# A nanobody against an Acidobacteriota 2Fe-2S ferredoxin-type domain

Target sequence: MNLTNLEDILEPFNRLIQINIQDETVSVPENNYLLRCLQFLKLEAISMGDFCWNGNCANCQVWVITDNGEKPVLSCRTRVQEGMKISRMSDTLKAIFIKPAP

Starting nanobody: QVQLVESGGGSVQAGGSLRLSCAASGYTINNHIMAWFRQAPGKGDERVAVIIAAAGSTNYADSVKGRFTISQDNAKNTVYLQMNSLKPEDTALYYCASKNIFRPRDGYANWGQGTQVTVSS

Predicted starting complex, target first:
Amino acid sequence: MNLTNLEDILEPFNRLIQINIQDETVSVPENNYLLRCLQFLKLEAISMGDFCWNGNCANCQVWVITDNGEKPVLSCRTRVQEGMKISRMSDTLKAIFIKPAP
Amino acid sequence: QVQLVESGGGSVQAGGSLRLSCAASGYTINNHIMAWFRQAPGKGDERVAVIIAAAGSTNYADSVKGRFTISQDNAKNTVYLQMNSLKPEDTALYYCASKNIFRPRDGYANWGQGTQVTVSS
């Protein structure tokens, strides 16, 4: 499989913003879909993962905490927001973000 | 003023290991994608490993996956390439490059001059 060139597919951004993934604060590019931000954090695993990138599957689903409770969203079609809190992830994403480091 | 300096190259037998270093000066690597490239005789440039310094996330070419590891030491402003289980086809000039994540249209704007790695049968 070929090396992914993430910098060619990110939307232009001027700063990194902070979001939370299950109590961990991480810095990700502004002005991008959330799945691209997850790819920024786990470049190889997301690049090689079973994602459609077009909203046709639910493999990229996460749950964000809102004032009205947890809301399921497709990270491939959801723009990242400063302070966004991700409480749950799909099984596909959990395998990437919960796995022990090698 | 901005500079990347590679070190750690040399000659080894097949199956051996080397660790390359890429020290950056004139800027901090935090907002950069750092990459190792290699150029073998008669071949074009190949990007073998990349690290997004702000995230610590990495990716590798299939030809080196499982054998090479890119890492960083932010305190030393340095990136490393640990090369294990070296093969004769790994023989190449290895060089590092950096790309500012906030200026993607500039591409890899900073390049080192390279360090030679030679792997004997």

The site combines a hydrophobic helical surface (target L6, F40, L41, L43), the acidic E7 and E44, the N-terminal loop and the F13–L16 stretch. The nanobody's CDR2 lies along target F40–E44, CDR3 reaches E7 and F13–L16, and framework R47 meets L3–N5 and E7.

All structures and binding changes here come from a prediction model and its assessment of each interface, not from experiments. Residues are numbered sequentially along each chain, without an antibody scheme. Mutations are always in the binder and are made on the template, the best design so far.

## 1. S57A

S57A is expected to hurt binding badly. In CDR2, S57 hydrogen-bonds to the backbone of target F40 and rests against L41–L43. Alanine lacks the hydroxyl, and the model finds no reliable binding mode, suggesting that this polar contact anchors the loop.

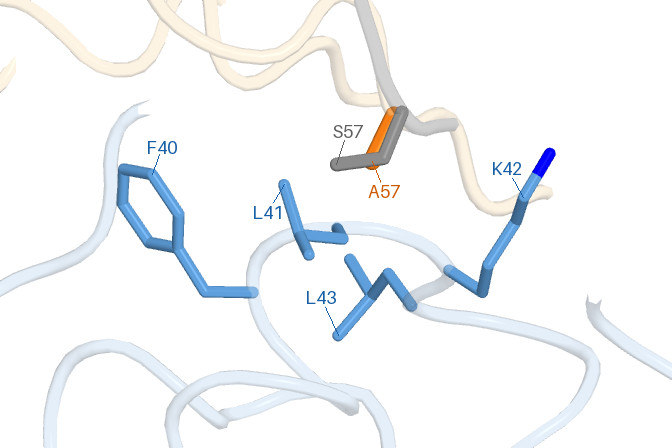
S57A near target F40–L43, with the old side chain gray, the new one orange and target residues blue. Only one of the repeated predictions is pictured each time, with dashes for its possible hydrogen bonds; the description keeps to bonds found in a majority of the models.

## 2. I101V

With I101V, predicted affinity is much lower. I101 in CDR3 contacts target F13 and L16. Valine is only one carbon smaller, yet the complex becomes uncertain, so this hydrophobic patch may need isoleucine's particular reach and shape.

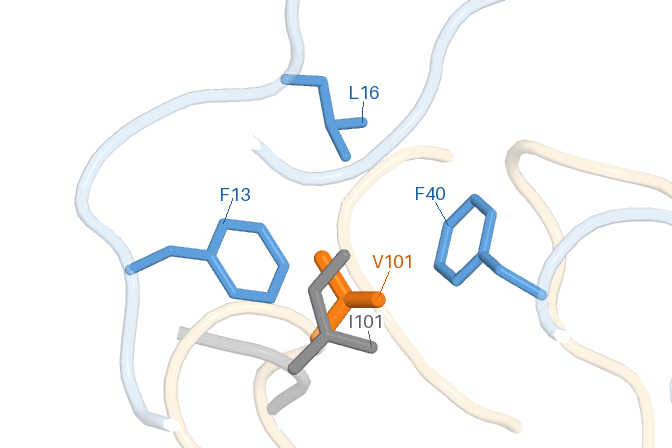
I101V with target F13, L16 and F40.

## 3. A55L

A55L is expected to reduce affinity sharply. The methyl of A55 in CDR2 touches target F40 and L41. Leucine suits them chemically but yields no dependable pose, perhaps because space is limited.

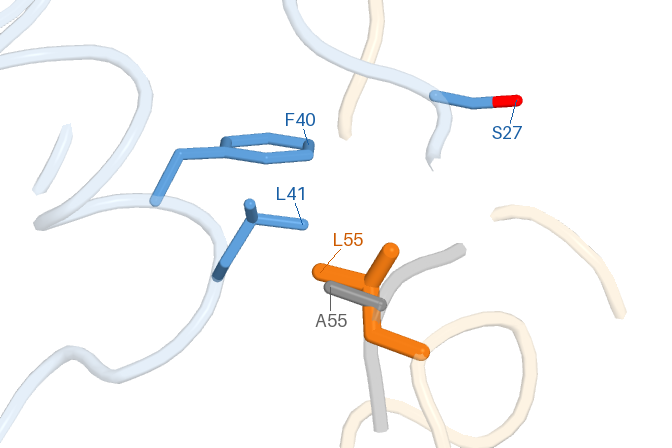
A55L beside target S27, F40 and L41.

## 4. N59Y+I101Y+Y108D

Predicted affinity falls with N59Y+I101Y+Y108D. Bulky rings replace N59, which lies against target L3, L43 and E44, and I101, at F13 and L16. Y108 in CDR3 trades its hydrogen bond to target E7 for a like charge. The pose is uncertain, and any of these could be responsible.

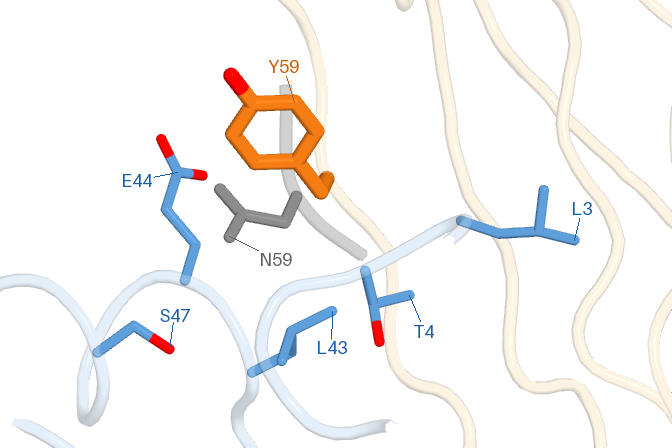
N59Y among target L3, T4, L43, E44 and S47.

## 5. N30S+M34N+I101S

N30S+M34N+I101S is expected to hurt considerably. N30 and M34 in CDR1 have no stable contact with the target, while serine at 101 removes the hydrocarbon that meets target F13 and L16. That loss could explain the unresolved pose, although changing the normally buried M34 might also disturb the fold.

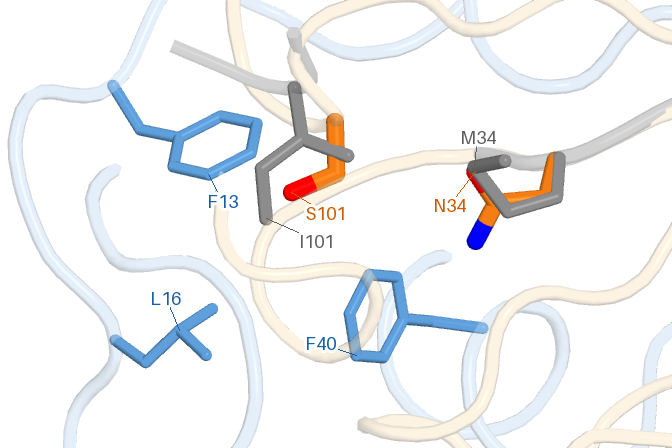
I101S and M34N, overlaid on the template's pose, with target F13, L16 and F40.

## 6. S57Q

S57Q gives far lower predicted affinity. Glutamine can hydrogen-bond, but it is much longer than the serine that reaches the backbone of target F40, and no convincing complex forms. Together with S57A, this suggests a need for both small size and polarity.

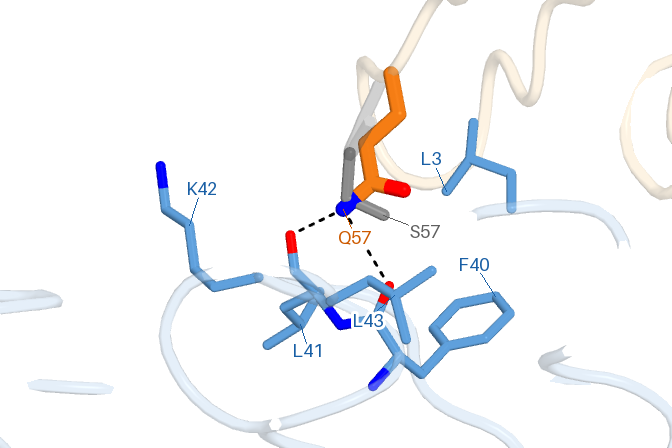
S57Q next to target L3 and F40–L43.

## 7. N59D

N59D is expected to enhance affinity and becomes the template. Aspartate keeps this CDR2 position's contacts with target L3, L43 and E44, but brings a negative charge close to E44. Binder K65 also stops packing against E44, and Y108 loses its hydrogen bond to target E7. These contacts do not explain the gain.

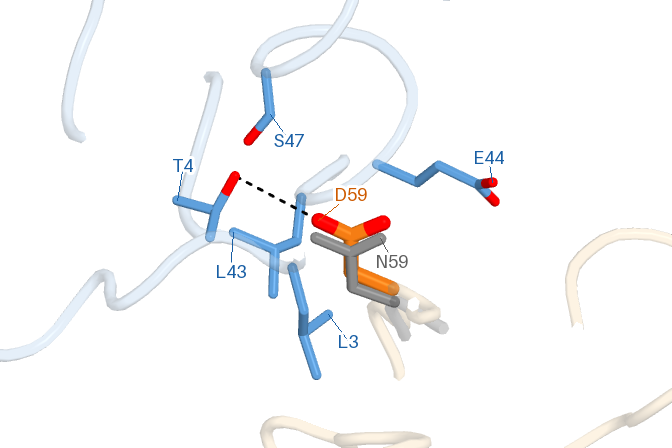
N59D with target L3, T4, L43, E44 and S47.

## 8. A55W+D59E+F102I

Predicted affinity drops steeply with A55W+D59E+F102I. Tryptophan adds great bulk at target F40 and L41, glutamate lengthens the acid near E44, and isoleucine replaces the CDR3 ring lying on target F13–R15. The model cannot place the binder reliably. Crowding at 55 would fit A55L, but no mutation is isolated.

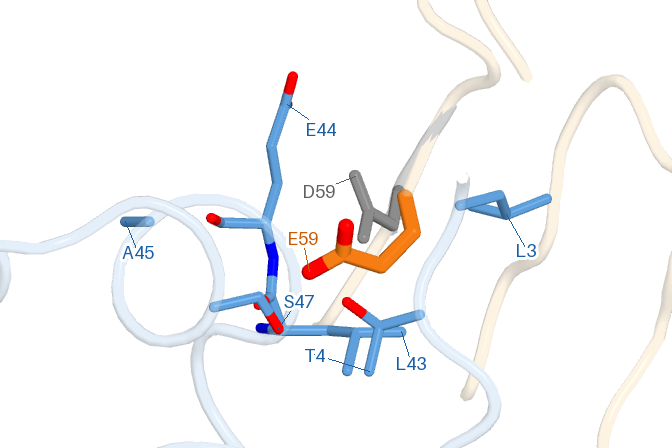
D59E, overlaid on the template's pose, near target L3, T4, L43 and E44.

## 9. V50T+D59E

V50T+D59E is expected to help, and both mutations join the template. In CDR2, T50 only grazes target L3, against which valine packed. E59 keeps the aspartate's packing partners and adds hydrogen bonds to the side chain and backbone of target T4.

Binder Y60 gains a backbone hydrogen bond to target E44 and P104 now touches E7, while R47 loses its salt bridge to E7. Glutamate's longer reach plausibly contributes, though the pair is tested together. Its presence here also suggests that trial 8 suffered from the other mutations.

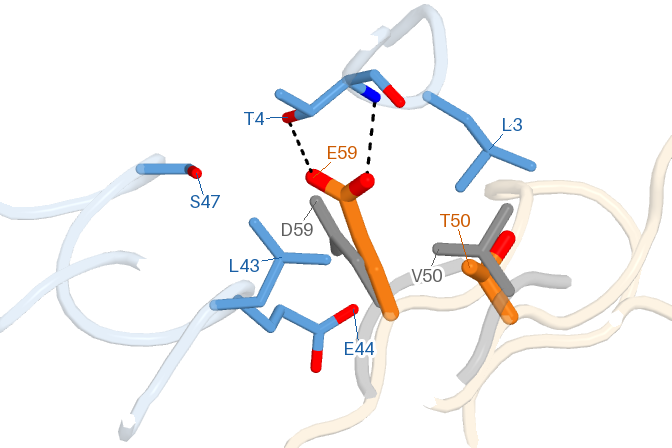
D59E and V50T with target L3, T4, L43 and E44.

## 10. N31S+A54V+P104L

With N31S+A54V+P104L, predicted affinity rises, and all three are carried forward. Position 31 in CDR1 gives up a marginal contact with target L16. V54 in CDR2 reaches target L16 as well as F40, and L104 in CDR3 adds L6 to proline's contact with E7.

Binder S57 exchanges packing against target K42 and L43 for hydrogen bonds to the L41 and L43 backbone. Fuller hydrophobic coverage and a better-seated CDR2 may account for the gain, which cannot be assigned to one mutation.

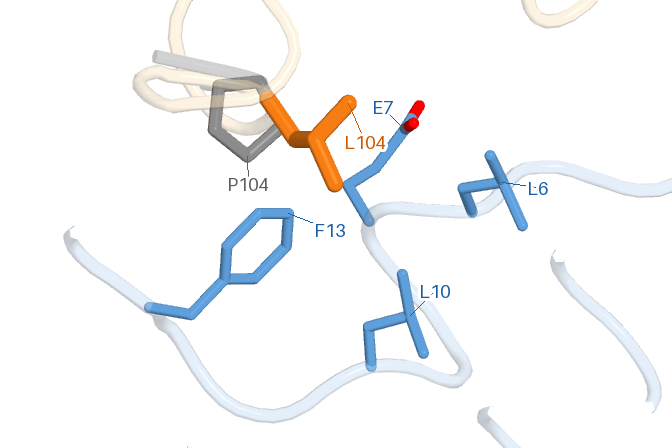
P104L beside target L6, E7, L10 and F13.

## 11. I52R+S57R+L104F

I52R+S57R+L104F is expected to reduce affinity greatly. Arginine puts a charge where I52 in CDR2 meets hydrophobic target L6, F40 and L43. Another replaces the small serine bonded to the target backbone, and phenylalanine adds bulk at target L6 and E7. No trustworthy pose remains, and either arginine seems a likely culprit.

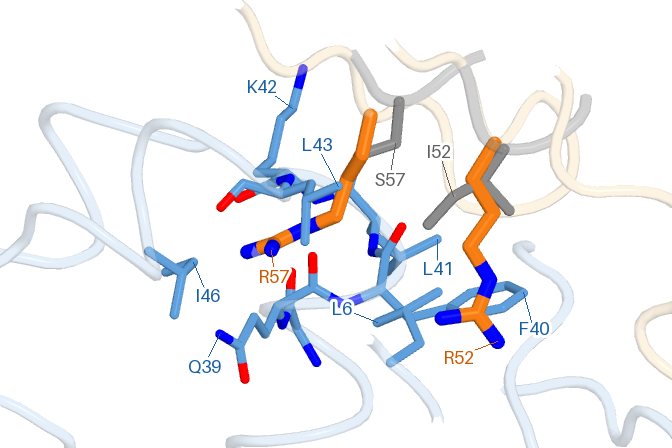
S57R and I52R, overlaid on the template's pose, with target L6 and L38–L43.

## 12. A55L+R105S

A55L+R105S leaves predicted affinity much lower. This time the complex holds, with L55 still against target F40 and L41, but binder S57 no longer packs against L41. Serine at 105 in CDR3 loses arginine's faint contact with target E7. The contact changes are modest for such a drop, though A55L is also harmful alone in trial 3.

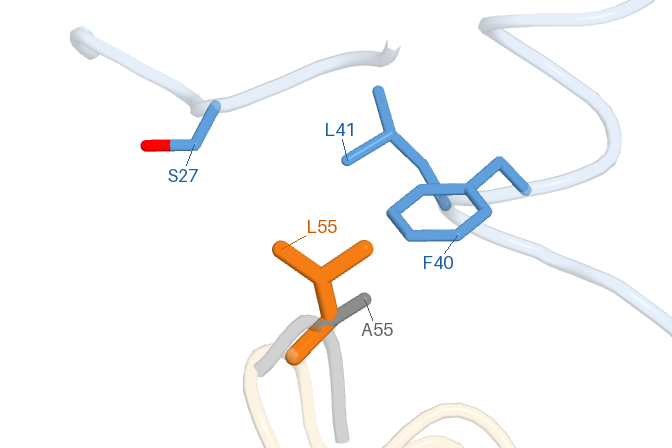
A55L with target S27, F40 and L41.

## 13. I52F

I52F is expected to hurt severely. Isoleucine fits among target L6, F40 and L43, whereas phenylalanine leaves the binding mode unresolved. Hydrophobicity alone appears insufficient, as the rigid ring may not fit this space.

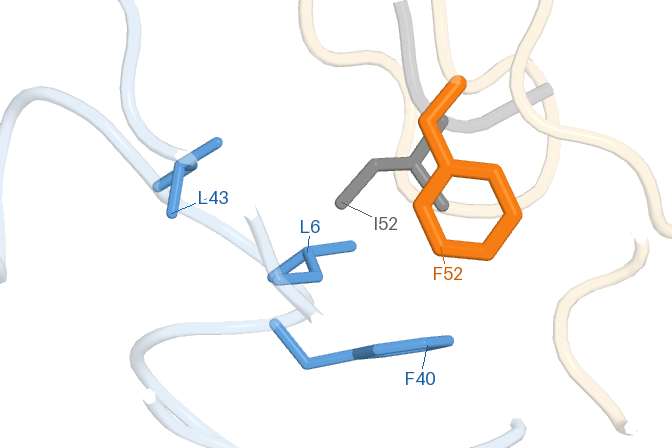
I52F among target L6, F40 and L43.

## 14. V54F

Predicted affinity is lower with V54F. Valine spans target L16 and F40, while phenylalanine keeps L16 but contacts S27 in place of F40. The ring seems too large to stay on the hydrophobic patch.

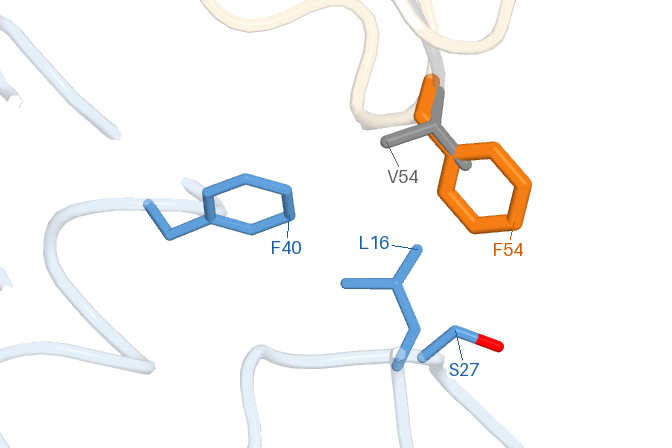
V54F with target L16, S27 and F40.

## 15. T58I

T58I is expected to reduce affinity. T58 in CDR2 forms a main-chain hydrogen bond with the backbone of target E44, whereas I58 only brushes L43 and E44. Binder I52 also loses target L43, and V54 loses F40. Since the lost bond involves no side chain, the mutation probably shifts the loop.

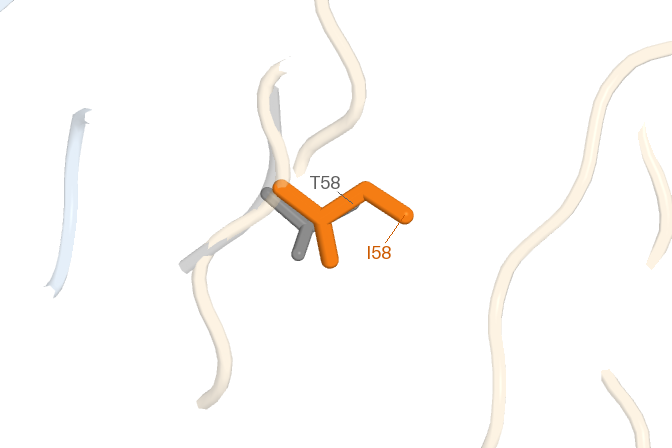
T58I, with no target residue close enough to be drawn.

## 16. V54T+L104V

V54T+L104V lowers predicted affinity. The more polar T54 keeps target F40 but loses L16, and the shorter V104 still touches target L6 and E7. Binder S57 returns to packing against target K42 and L43, losing its bonds to the L41 and L43 backbone. This partial reversal of trial 10 suggests that positions 54 and 104, separately or together, help seat CDR2.

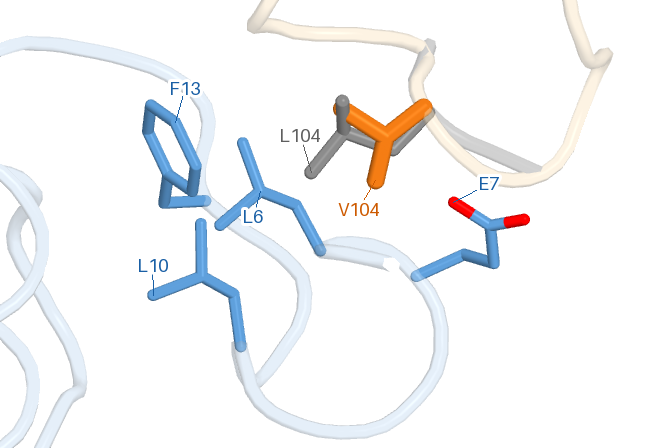
L104V beside target L6, E7, L10 and F13.

## 17. I101S+F102H

I101S+F102H is expected to hurt heavily. I101 and F102 together cover target F13–L16, and with more polar replacements the model settles on no clear pose. Lost hydrophobic contact is the likely reason, although histidine's share is unknown.

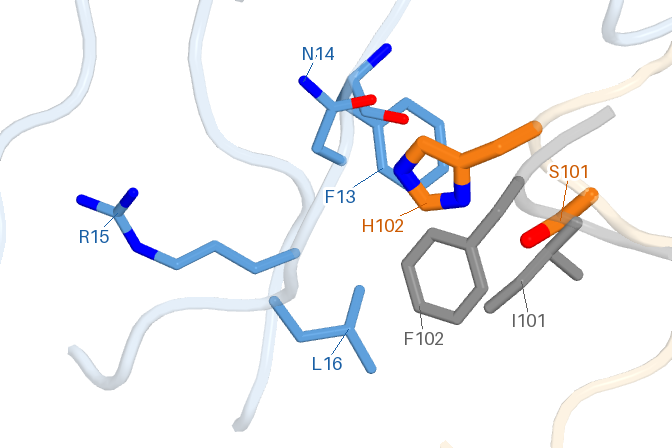
F102H and I101S, overlaid on the template's pose, with target F13–L16.

## The resulting design

The best design is the template from trial 10, carrying N31S+V50T+A54V+N59E+P104L. Its interface is modelled with confidence, and its predicted affinity is far higher than the starting nanobody's.

Final sequence: QVQLVESGGGSVQAGGSLRLSCAASGYTINSHIMAWFRQAPGKGDERVATIIAVAGSTEYADSVKGRFTISQDNAKNTVYLQMNSLKPEDTALYYCASKNIFRLRDGYANWGQGTQVTVSS

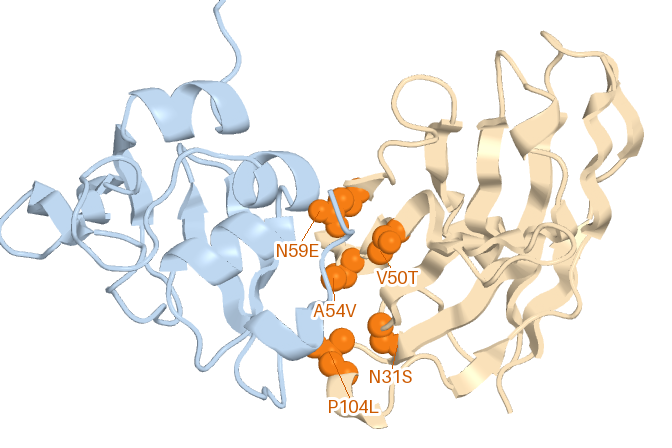
The whole final complex, with the target pale blue, the binder pale orange and side chains that differ from the start as orange spheres.

## What this target wants

The predictions favor closely fitted hydrophobic side chains. In CDR2, these are I52 against target L6, F40 and L43, V54 across L16 and F40, and a small A55 at F40 and L41. In CDR3, I101 and F102 cover target F13–L16, and L104 meets L6 and E7. Support for F102 and L104 comes only from contacts and combined mutations.

Favored polar contacts run largely to the target's backbone: a small hydroxyl at binder 57 for F40, L41 and L43, threonine at 58 with its main chain paired to E44, and glutamate at 59 reaching T4. Binder R47 hydrogen-bonds to target T4 and N5, while K65 and K99 form salt bridges with target E44 and E7, respectively; these three are never varied.

The predictions argue against added bulk at 52, 54 and 55, replacing S57 or T58, and shortening I101 or making it polar.